The target is a NUDIX domain-containing protein from Ligilactobacillus.

Target sequence: MKWENNYFEISGTENSFKIVQKTGGVVIAPQVLKKFILIRVKRMDQKEYWEFPRGFIENDESFEHGAIRELREEMNIVTSDIHDLGEIKIDSGLILSNVRMVLAKVPEYELSKIELQDSEKILDYRLFSIDELCNLIRNKELVDSFTRSICLELLLDKDI

Starting binder: MRDFGLDNKVKQFRSVQKMLADEYGGKSFSELEDEDFGDDEDSKALWKILKKFFKYYNIPLDN

Predicted complex (target, then binder):
Amino acid sequence: MKWENNYFEISGTENSFKIVQKTGGVVIAPQVLKKFILIRVKRMDQKEYWEFPRGFIENDESFEHGAIRELREEMNIVTSDIHDLGEIKIDSGLILSNVRMVLAKVPEYELSKIELQDSEKILDYRLFSIDELCNLIRNKELVDSFTRSICLELLLDKDI
Amino acid sequence: MRDFGLDNKVKQFRSVQKMLADEYGGKSFSELEDEDFGDDEDSKALWKILKKFFKYYNIPLDN
């Protein structure tokens, strides 16, 4: 069998199937000086979480262009200074996907221009130092898997 | 920002669940049986795969 839409494909049989995220995704750490922008998002469990912004990559779009577009569309942040932090797999035992972690270096003057475009789900934003992010992790307050994975990459980069 | 996380997957797959329930049984998704699909092996396979997806994430099969 095969079922698909613009984002997903399901194919195969009960005992030999694939769930594929077709276009992939990008999760973005926007950096201003030595701090990182996280968003406060409301999820389907009705709880609020601090997360790095993320989104689908469109057809024929690079992860770099996807990151640039997502930051502009969701936060009104304009930057082209995108750095690849590598791939992450989500639930590789069930889902085939291509998700890229990126660092986006944002000029300080962009801070005054930030404008959240999805106020029903994205409630706020805040800047965190790497030490503050580490404290959130220690206190079990940063639980999003994509966000924690980028935090690991940021800690391994000696120039952050 | 368009989100590829679990919330969007659930939303997309709930619409498929409703389509299957409406077309093949007039039953809720969890109440469907192999026999409800007749010879439509493709819809039956899709139904079983979606049950595994929701079970994997511990999400209720209905609503």

None of these binders has been made or tested, so all structures and binding effects are computed predictions.

## Variant 1

Problem: The starting binder is the first running best. What happens with M1H+L46Y, in its opening loop and helix 2?

Solution: The variant ranks far worse and has no reliable pose. Originally, binder M1 rests against target E70, and binder L46 against target M1, W3 and I10. Tyrosine may crowd that nonpolar patch, but the two mutations cannot be judged separately.

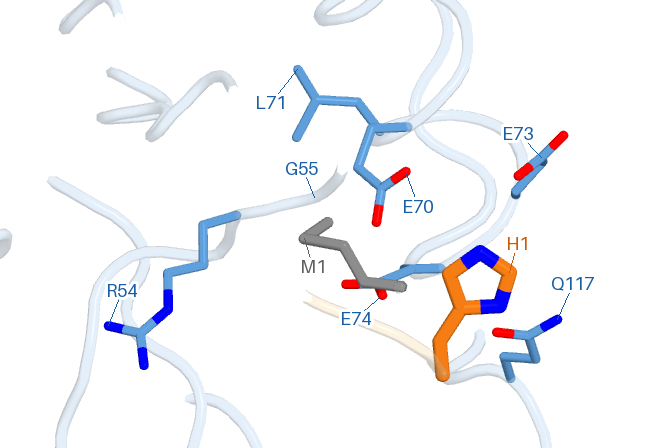
M1H near target R54, E70 and E74, with the old side chain gray, the new one orange and target residues blue. Throughout, dashed lines are the polar contacts of just the one model drawn; a bond that most other predictions lack is treated as absent in the text.

## Variant 2

Problem: How does R2H+L46W fare, in the same loop and helix?

Solution: It is far inferior by the score, again without a trustworthy pose. In the running best, binder R2 makes backbone hydrogen bonds with target G55 and F56. Either mutation could be responsible, though a bulky ring at binder position 46 is common to both variants so far.

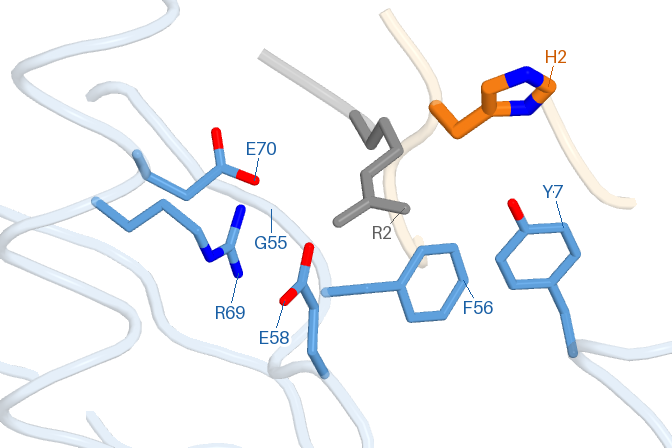
R2H beside target G55, F56 and R69.

## Variant 3

Problem: What if R2H is paired with K9R, in helix 1?

Solution: The ranking is essentially unchanged, and neither mutation is kept. Binder H2 lies against target F56, giving up the backbone hydrogen bonds but also the like-charge approach to target R69. Binder R9 touches target F8 and I95, as lysine does. With R2H tolerated here, suspicion for variant 2 falls on L46W.

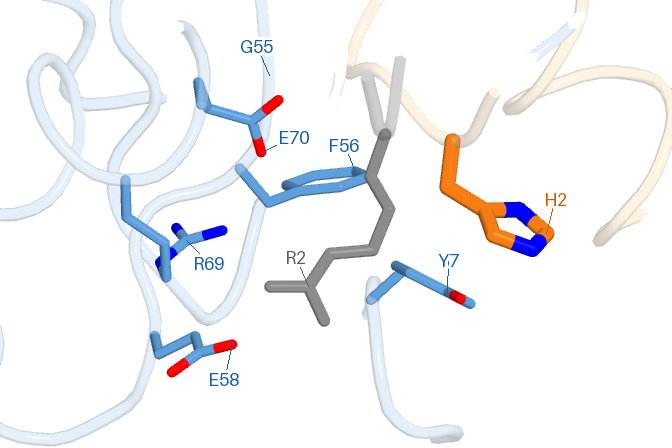
R2H with target Y7, F56 and E58.

## Variant 4

Problem: What does K9L do alone in helix 1?

Solution: It is computed to be neutral and is set aside. Leucine keeps target I95 but trades target F8 for Q21, while binder Q12 loses its hydrogen bond to target N5. Any benefit from removing a charge beside nonpolar residues may be offset by these shifts.

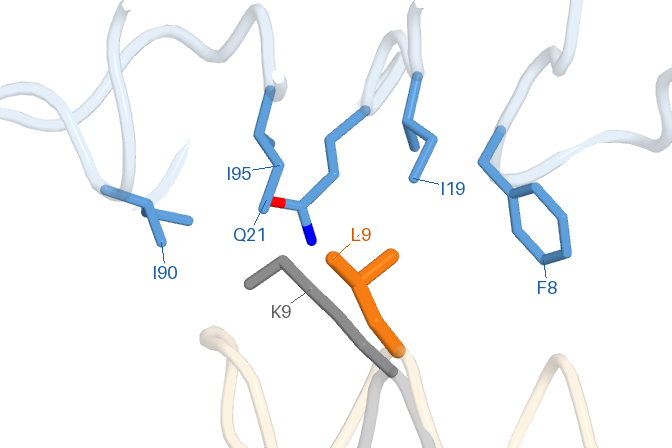
K9L among target F8, Q21 and I95.

## Variant 5

Problem: What follows from K9M+Y56R, one mutation in each helix?

Solution: The pair is predicted to stabilize the complex and becomes the running best. Methionine keeps lysine's contacts with target F8 and I95, without the charge. Binder R56 still leans on target L94 and forms a salt bridge with target D91, which tyrosine only packs against. Both changes make chemical sense, and neither can claim the gain alone.

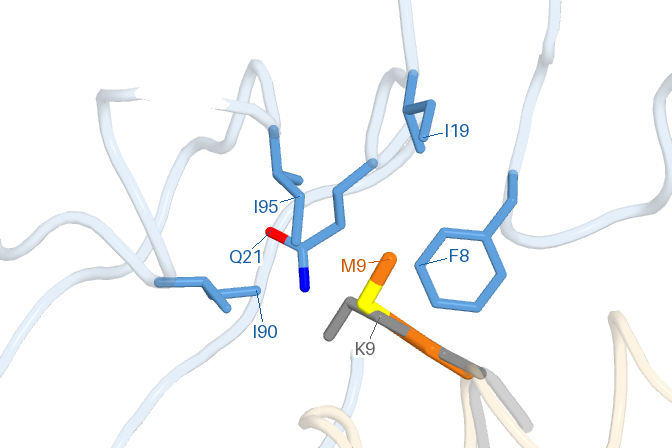
K9M beside target F8, I19 and I95.

## Variant 6

Problem: How does the binder respond to S28K, in a loop between the helices?

Solution: The variant ranks about level with the running best, which stays. Neither serine nor lysine makes lasting contact with the target, so the added charge presumably has nothing to act on.

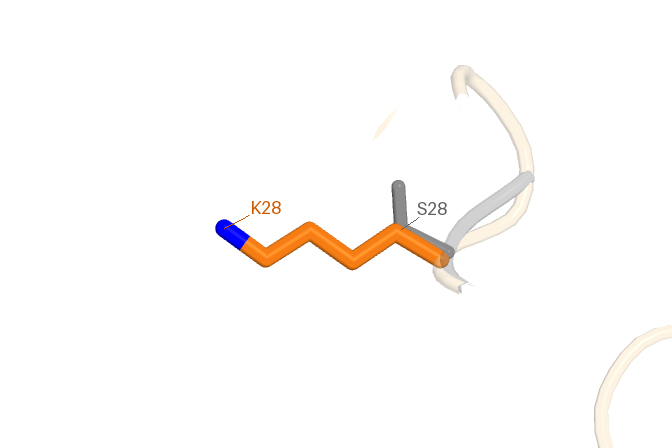
S28K, with no target residue near enough to draw.

## Variant 7

Problem: What is the effect of F4E, in the opening loop?

Solution: The modelled interface deteriorates, and F4 stays. The binder's phenylalanine occupies a largely nonpolar pocket including target V26, V27, F56, I90, V99 and F146. Glutamate hydrogen-bonds to target Q21 and retains only target G25, G55 and F56. A plausible cost is placing a charge where it is partly shielded from water.

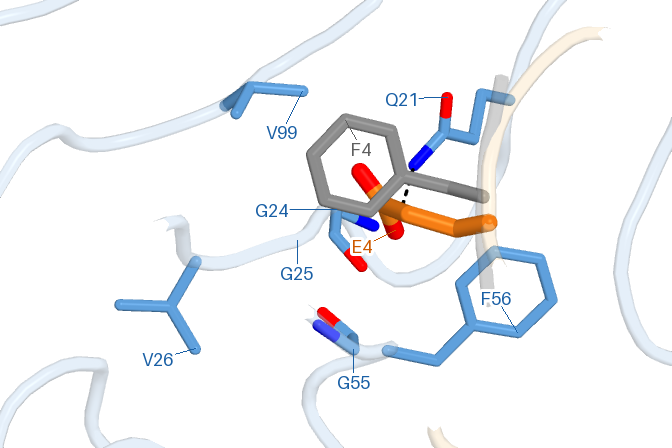
F4E among target Q21, G25, G55 and F56.

## Variant 8

Problem: Where does M9K+S43A, in helices 1 and 2, leave the design?

Solution: It ranks worse and is dropped. Binder position 43 has no persistent target contact before or after, and lysine at 9 touches target F8 and I95 just as methionine does. The restored charge beside these nonpolar residues is the likelier cause, although S43A is never tried alone.

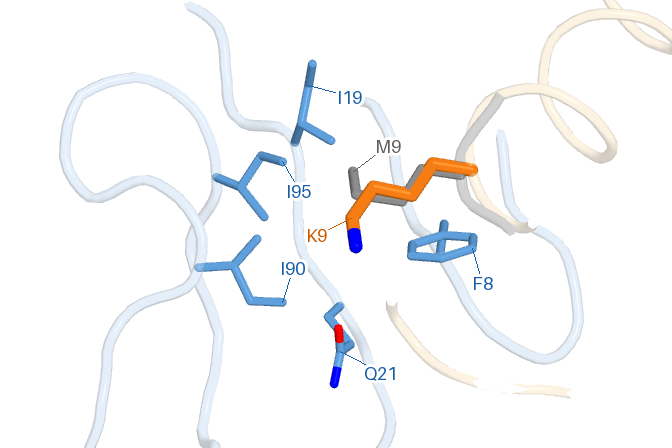
M9K next to target F8 and I95.

## Variant 9

Problem: What comes of N8F, in helix 1?

Solution: This mutation is computed to be favorable and joins the running best. Asparagine touches only target F56, whereas phenylalanine also reaches target Y7 and F8. A nonpolar ring probably suits this aromatic cluster better than a small amide. Nearby, binder R2 loses a backbone hydrogen bond to target F56 and a salt bridge to target E58, but also leaves the like-charged target R69.

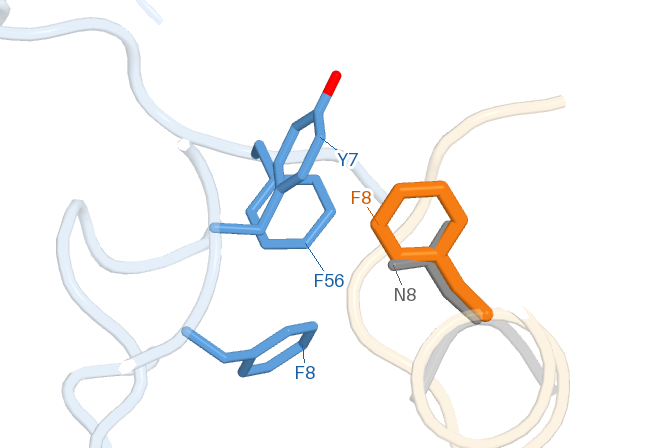
N8F with target Y7, F8 and F56.

## Variant 10

Problem: What does V16A, further along helix 1, change?

Solution: The score barely moves, and valine is retained. Alanine still reaches target W3, suggesting that valine's extra methyl groups contribute little.

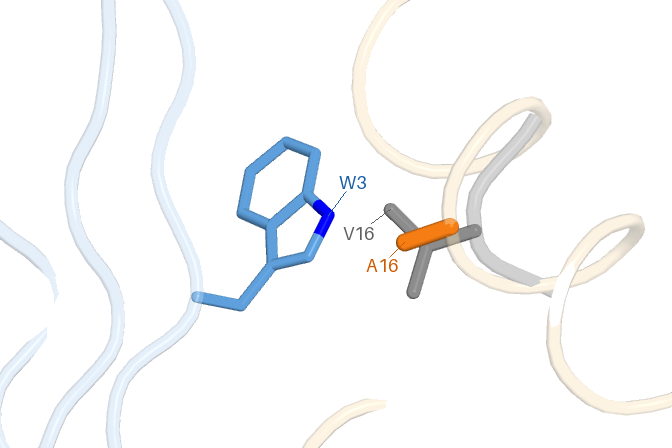
V16A beside target W3.

## Variant 11

Problem: How does L46M, in helix 2, compare with the running best?

Solution: It is inferior by the score and is discarded. Both side chains touch target M1, W3 and I10, so the contacts do not explain the drop. Branched leucine may simply fit this patch more closely than flexible methionine or the rings tried earlier.

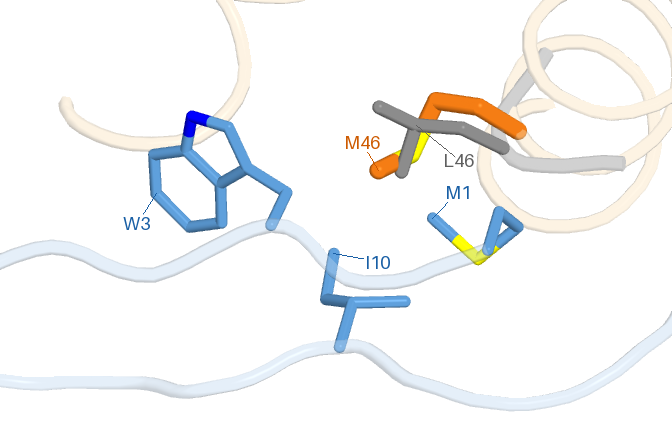
L46M against target M1, W3 and I10.

## Variant 12

Problem: What about A45Y, the neighboring position in helix 2?

Solution: It is predicted to destabilize the complex, so alanine remains. Alanine touches only target M1. Tyrosine adds target K2, G12 and T13 and hydrogen-bonds to the backbone of target M1 and G12. However, binder D42 loses target M1, and binder F4 loses target I90. The larger residue may gain its contacts by nudging the rest of the binder out of place.

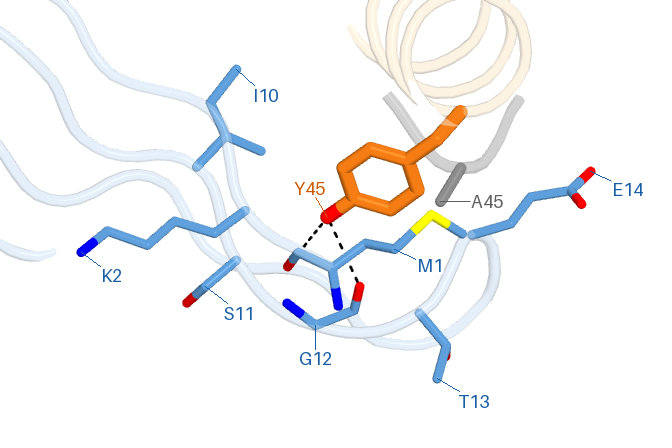
A45Y near target M1, K2, G12 and T13.

## Variant 13

Problem: What happens when K52E reverses a charge on helix 2?

Solution: The variant ranks worse and is not adopted. Lysine lies along target E14 and hydrogen-bonds to its backbone, while glutamate touches target F17 instead. Binder K48 also loses its salt bridge to target E14. Repulsion between the two glutamates is a reasonable explanation.

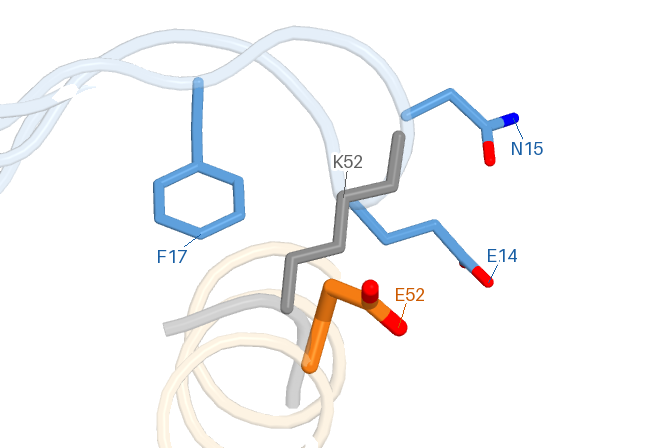
K52E near target E14, N15 and F17.

## Variant 14

Problem: How does F4A, which removes the ring from the opening loop, fare?

Solution: The computed effect is about neutral, and the running best stands. Alanine gives up most of the pocket, touching target G55 and making a backbone hydrogen bond to target Q21. Binder L6 picks up target I90, and binder D7 forms a salt bridge with target K121 while losing other contacts. The ring thus appears dispensable, perhaps because the surrounding residues readjust.

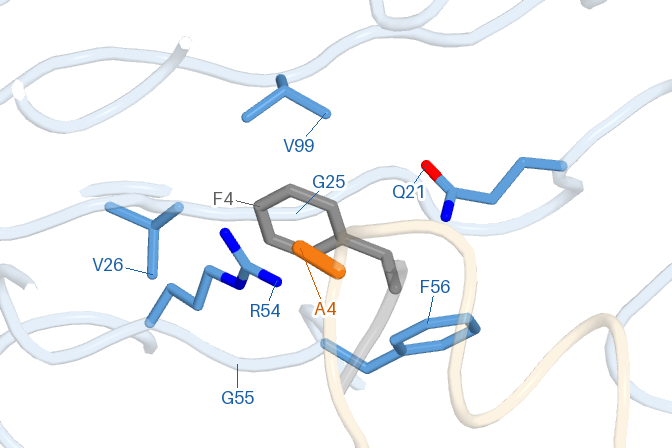
F4A among target Q21, G55 and F56.

## Variant 15

Problem: What is the result of F13L, in helix 1?

Solution: The modelled interface deteriorates sharply, so F13 stays. The binder's phenylalanine nestles among target W3, F8, I10 and I19, whereas leucine only grazes W3 and I10. Both residues are hydrophobic, so this site probably needs the ring's reach and flat shape.

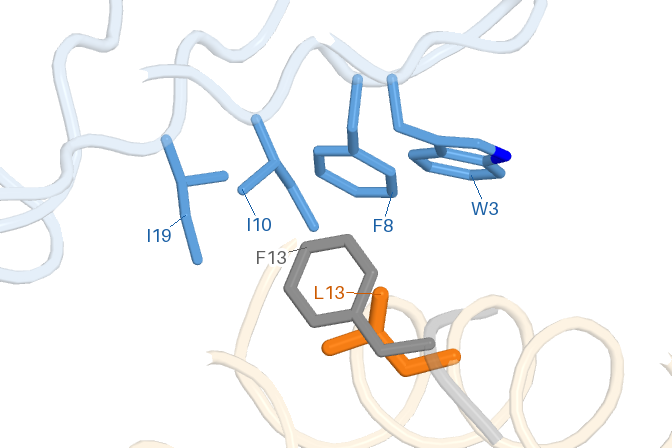
F13L amid target W3, F8, I10 and I19.

## Variant 16

Problem: What do V16A+K52H, on helices 1 and 2, do together?

Solution: They rank about the same as the running best and are not kept. Binder A16 again touches target W3. Binder H52, like glutamate earlier, exchanges target E14 for F17, but K48 keeps its salt bridge. This suggests that the trouble with K52E is its negative charge more than the lost hydrogen bond.

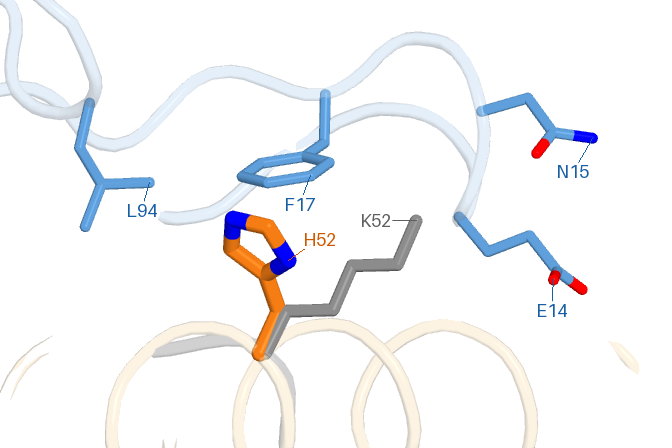
K52H near target E14, F17 and L94.

## Variant 17

Problem: How does F8H, exchanging one ring for another in helix 1, turn out?

Solution: It is computed to be unfavorable, and phenylalanine is retained. Histidine touches the same target residues, Y7, F8 and F56, while binder R2 again approaches the like-charged target R69. Histidine is smaller and more polar, so this result and the one with asparagine both point to a preference for nonpolar surface.

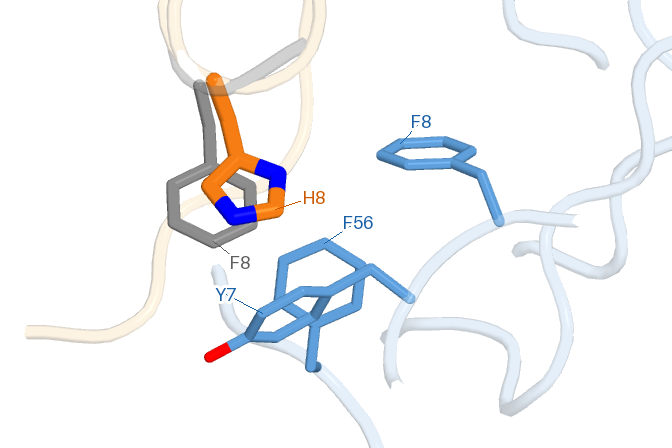
F8H beside target Y7, F8 and F56.

## Variant 18

Problem: What follows from F4V+I49Q, in the opening loop and helix 2?

Solution: The pair ranks far worse and is dropped. Valine keeps part of the pocket, including target F56 and F146, and gains a backbone hydrogen bond to target Q21. Glutamine keeps target F17, touches target M1 and hydrogen-bonds to the backbone of target T13, but loses isoleucine's contact with target I10. Since alanine is tolerated at position 4, the polar residue at 49 is the stronger suspect, though it is not isolated.

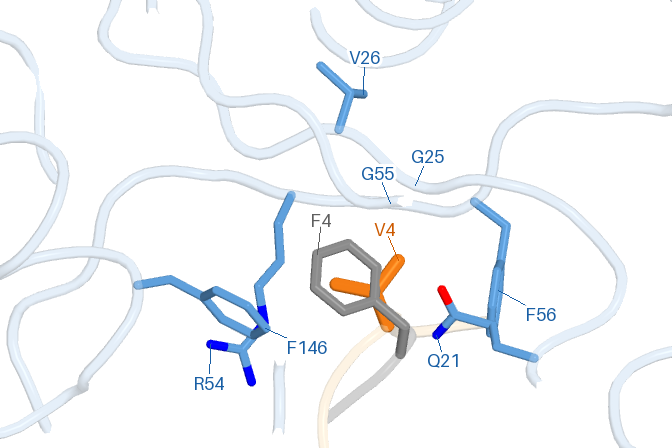
F4V among target Q21, R54, F56 and F146.

## Variant 19

Problem: What does F4P do in the opening loop?

Solution: It is superior by the score and becomes the running best. Proline keeps target G25, R54, G55 and F56 while giving up V26, V99, F146 and other pocket residues. Binder M1 gains target V41, and binder R2 settles against target F56. The reduced packing at position 4 does not explain the gain, but proline restricts the backbone and may hold the loop in a suitable shape.

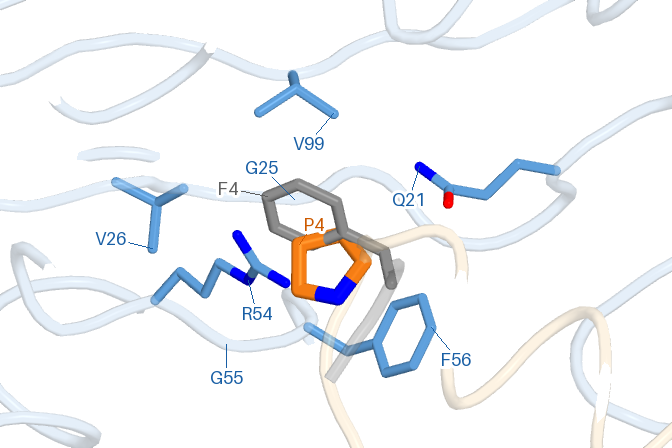
F4P against target G25, R54, G55 and F56.

## The overall best

The overall best carries F4P+N8F+K9M+Y56R. It ranks far better than the starting binder, and its interface is predicted with confidence.

Final binder: MRDPGLDFMVKQFRSVQKMLADEYGGKSFSELEDEDFGDDEDSKALWKILKKFFKRYNIPLDN

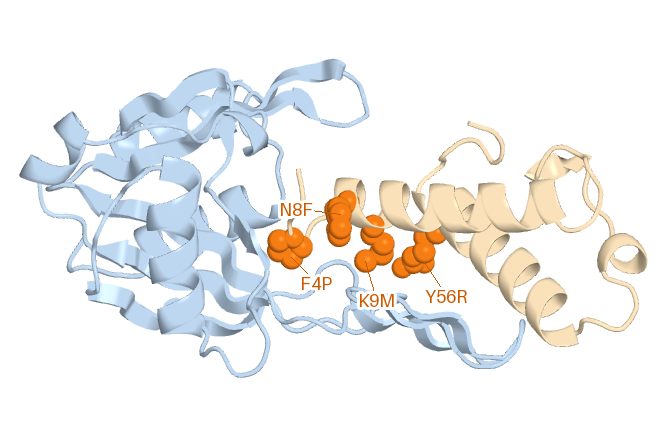
The final complex, with the target pale blue, the binder pale orange and side chains that differ from the start as orange spheres.

## What the target wants

The predictions favor well-fitted nonpolar side chains along both binder helices. Helix 1 does best with phenylalanine at 13, among target W3, F8, I10 and I19, and phenylalanine at 8, against target Y7, F8 and F56. Helix 2 favors leucine at 46 and a small residue at 45, both beside target M1. Methionine at 9 and isoleucine at 49 also look suitable, though that evidence comes from paired mutations.

In the binder's opening loop, proline at 4 ranks above phenylalanine despite touching less of the target. Charges complement the packing: binder D3 pairs with target R43 and R54, D7 with target R43, K48 with target E14, and R56 with target D91. None of these salt bridges is tested by a single mutation of its own.

The predictions argue against negative charge at binder positions 4 and 52, a polar residue at 8, a smaller side chain at 13, and bulky rings at 45 and probably 46. Positions 16 and 28 tolerate the changes tried. Throughout, they favor matching shape and polarity over simply adding contacts.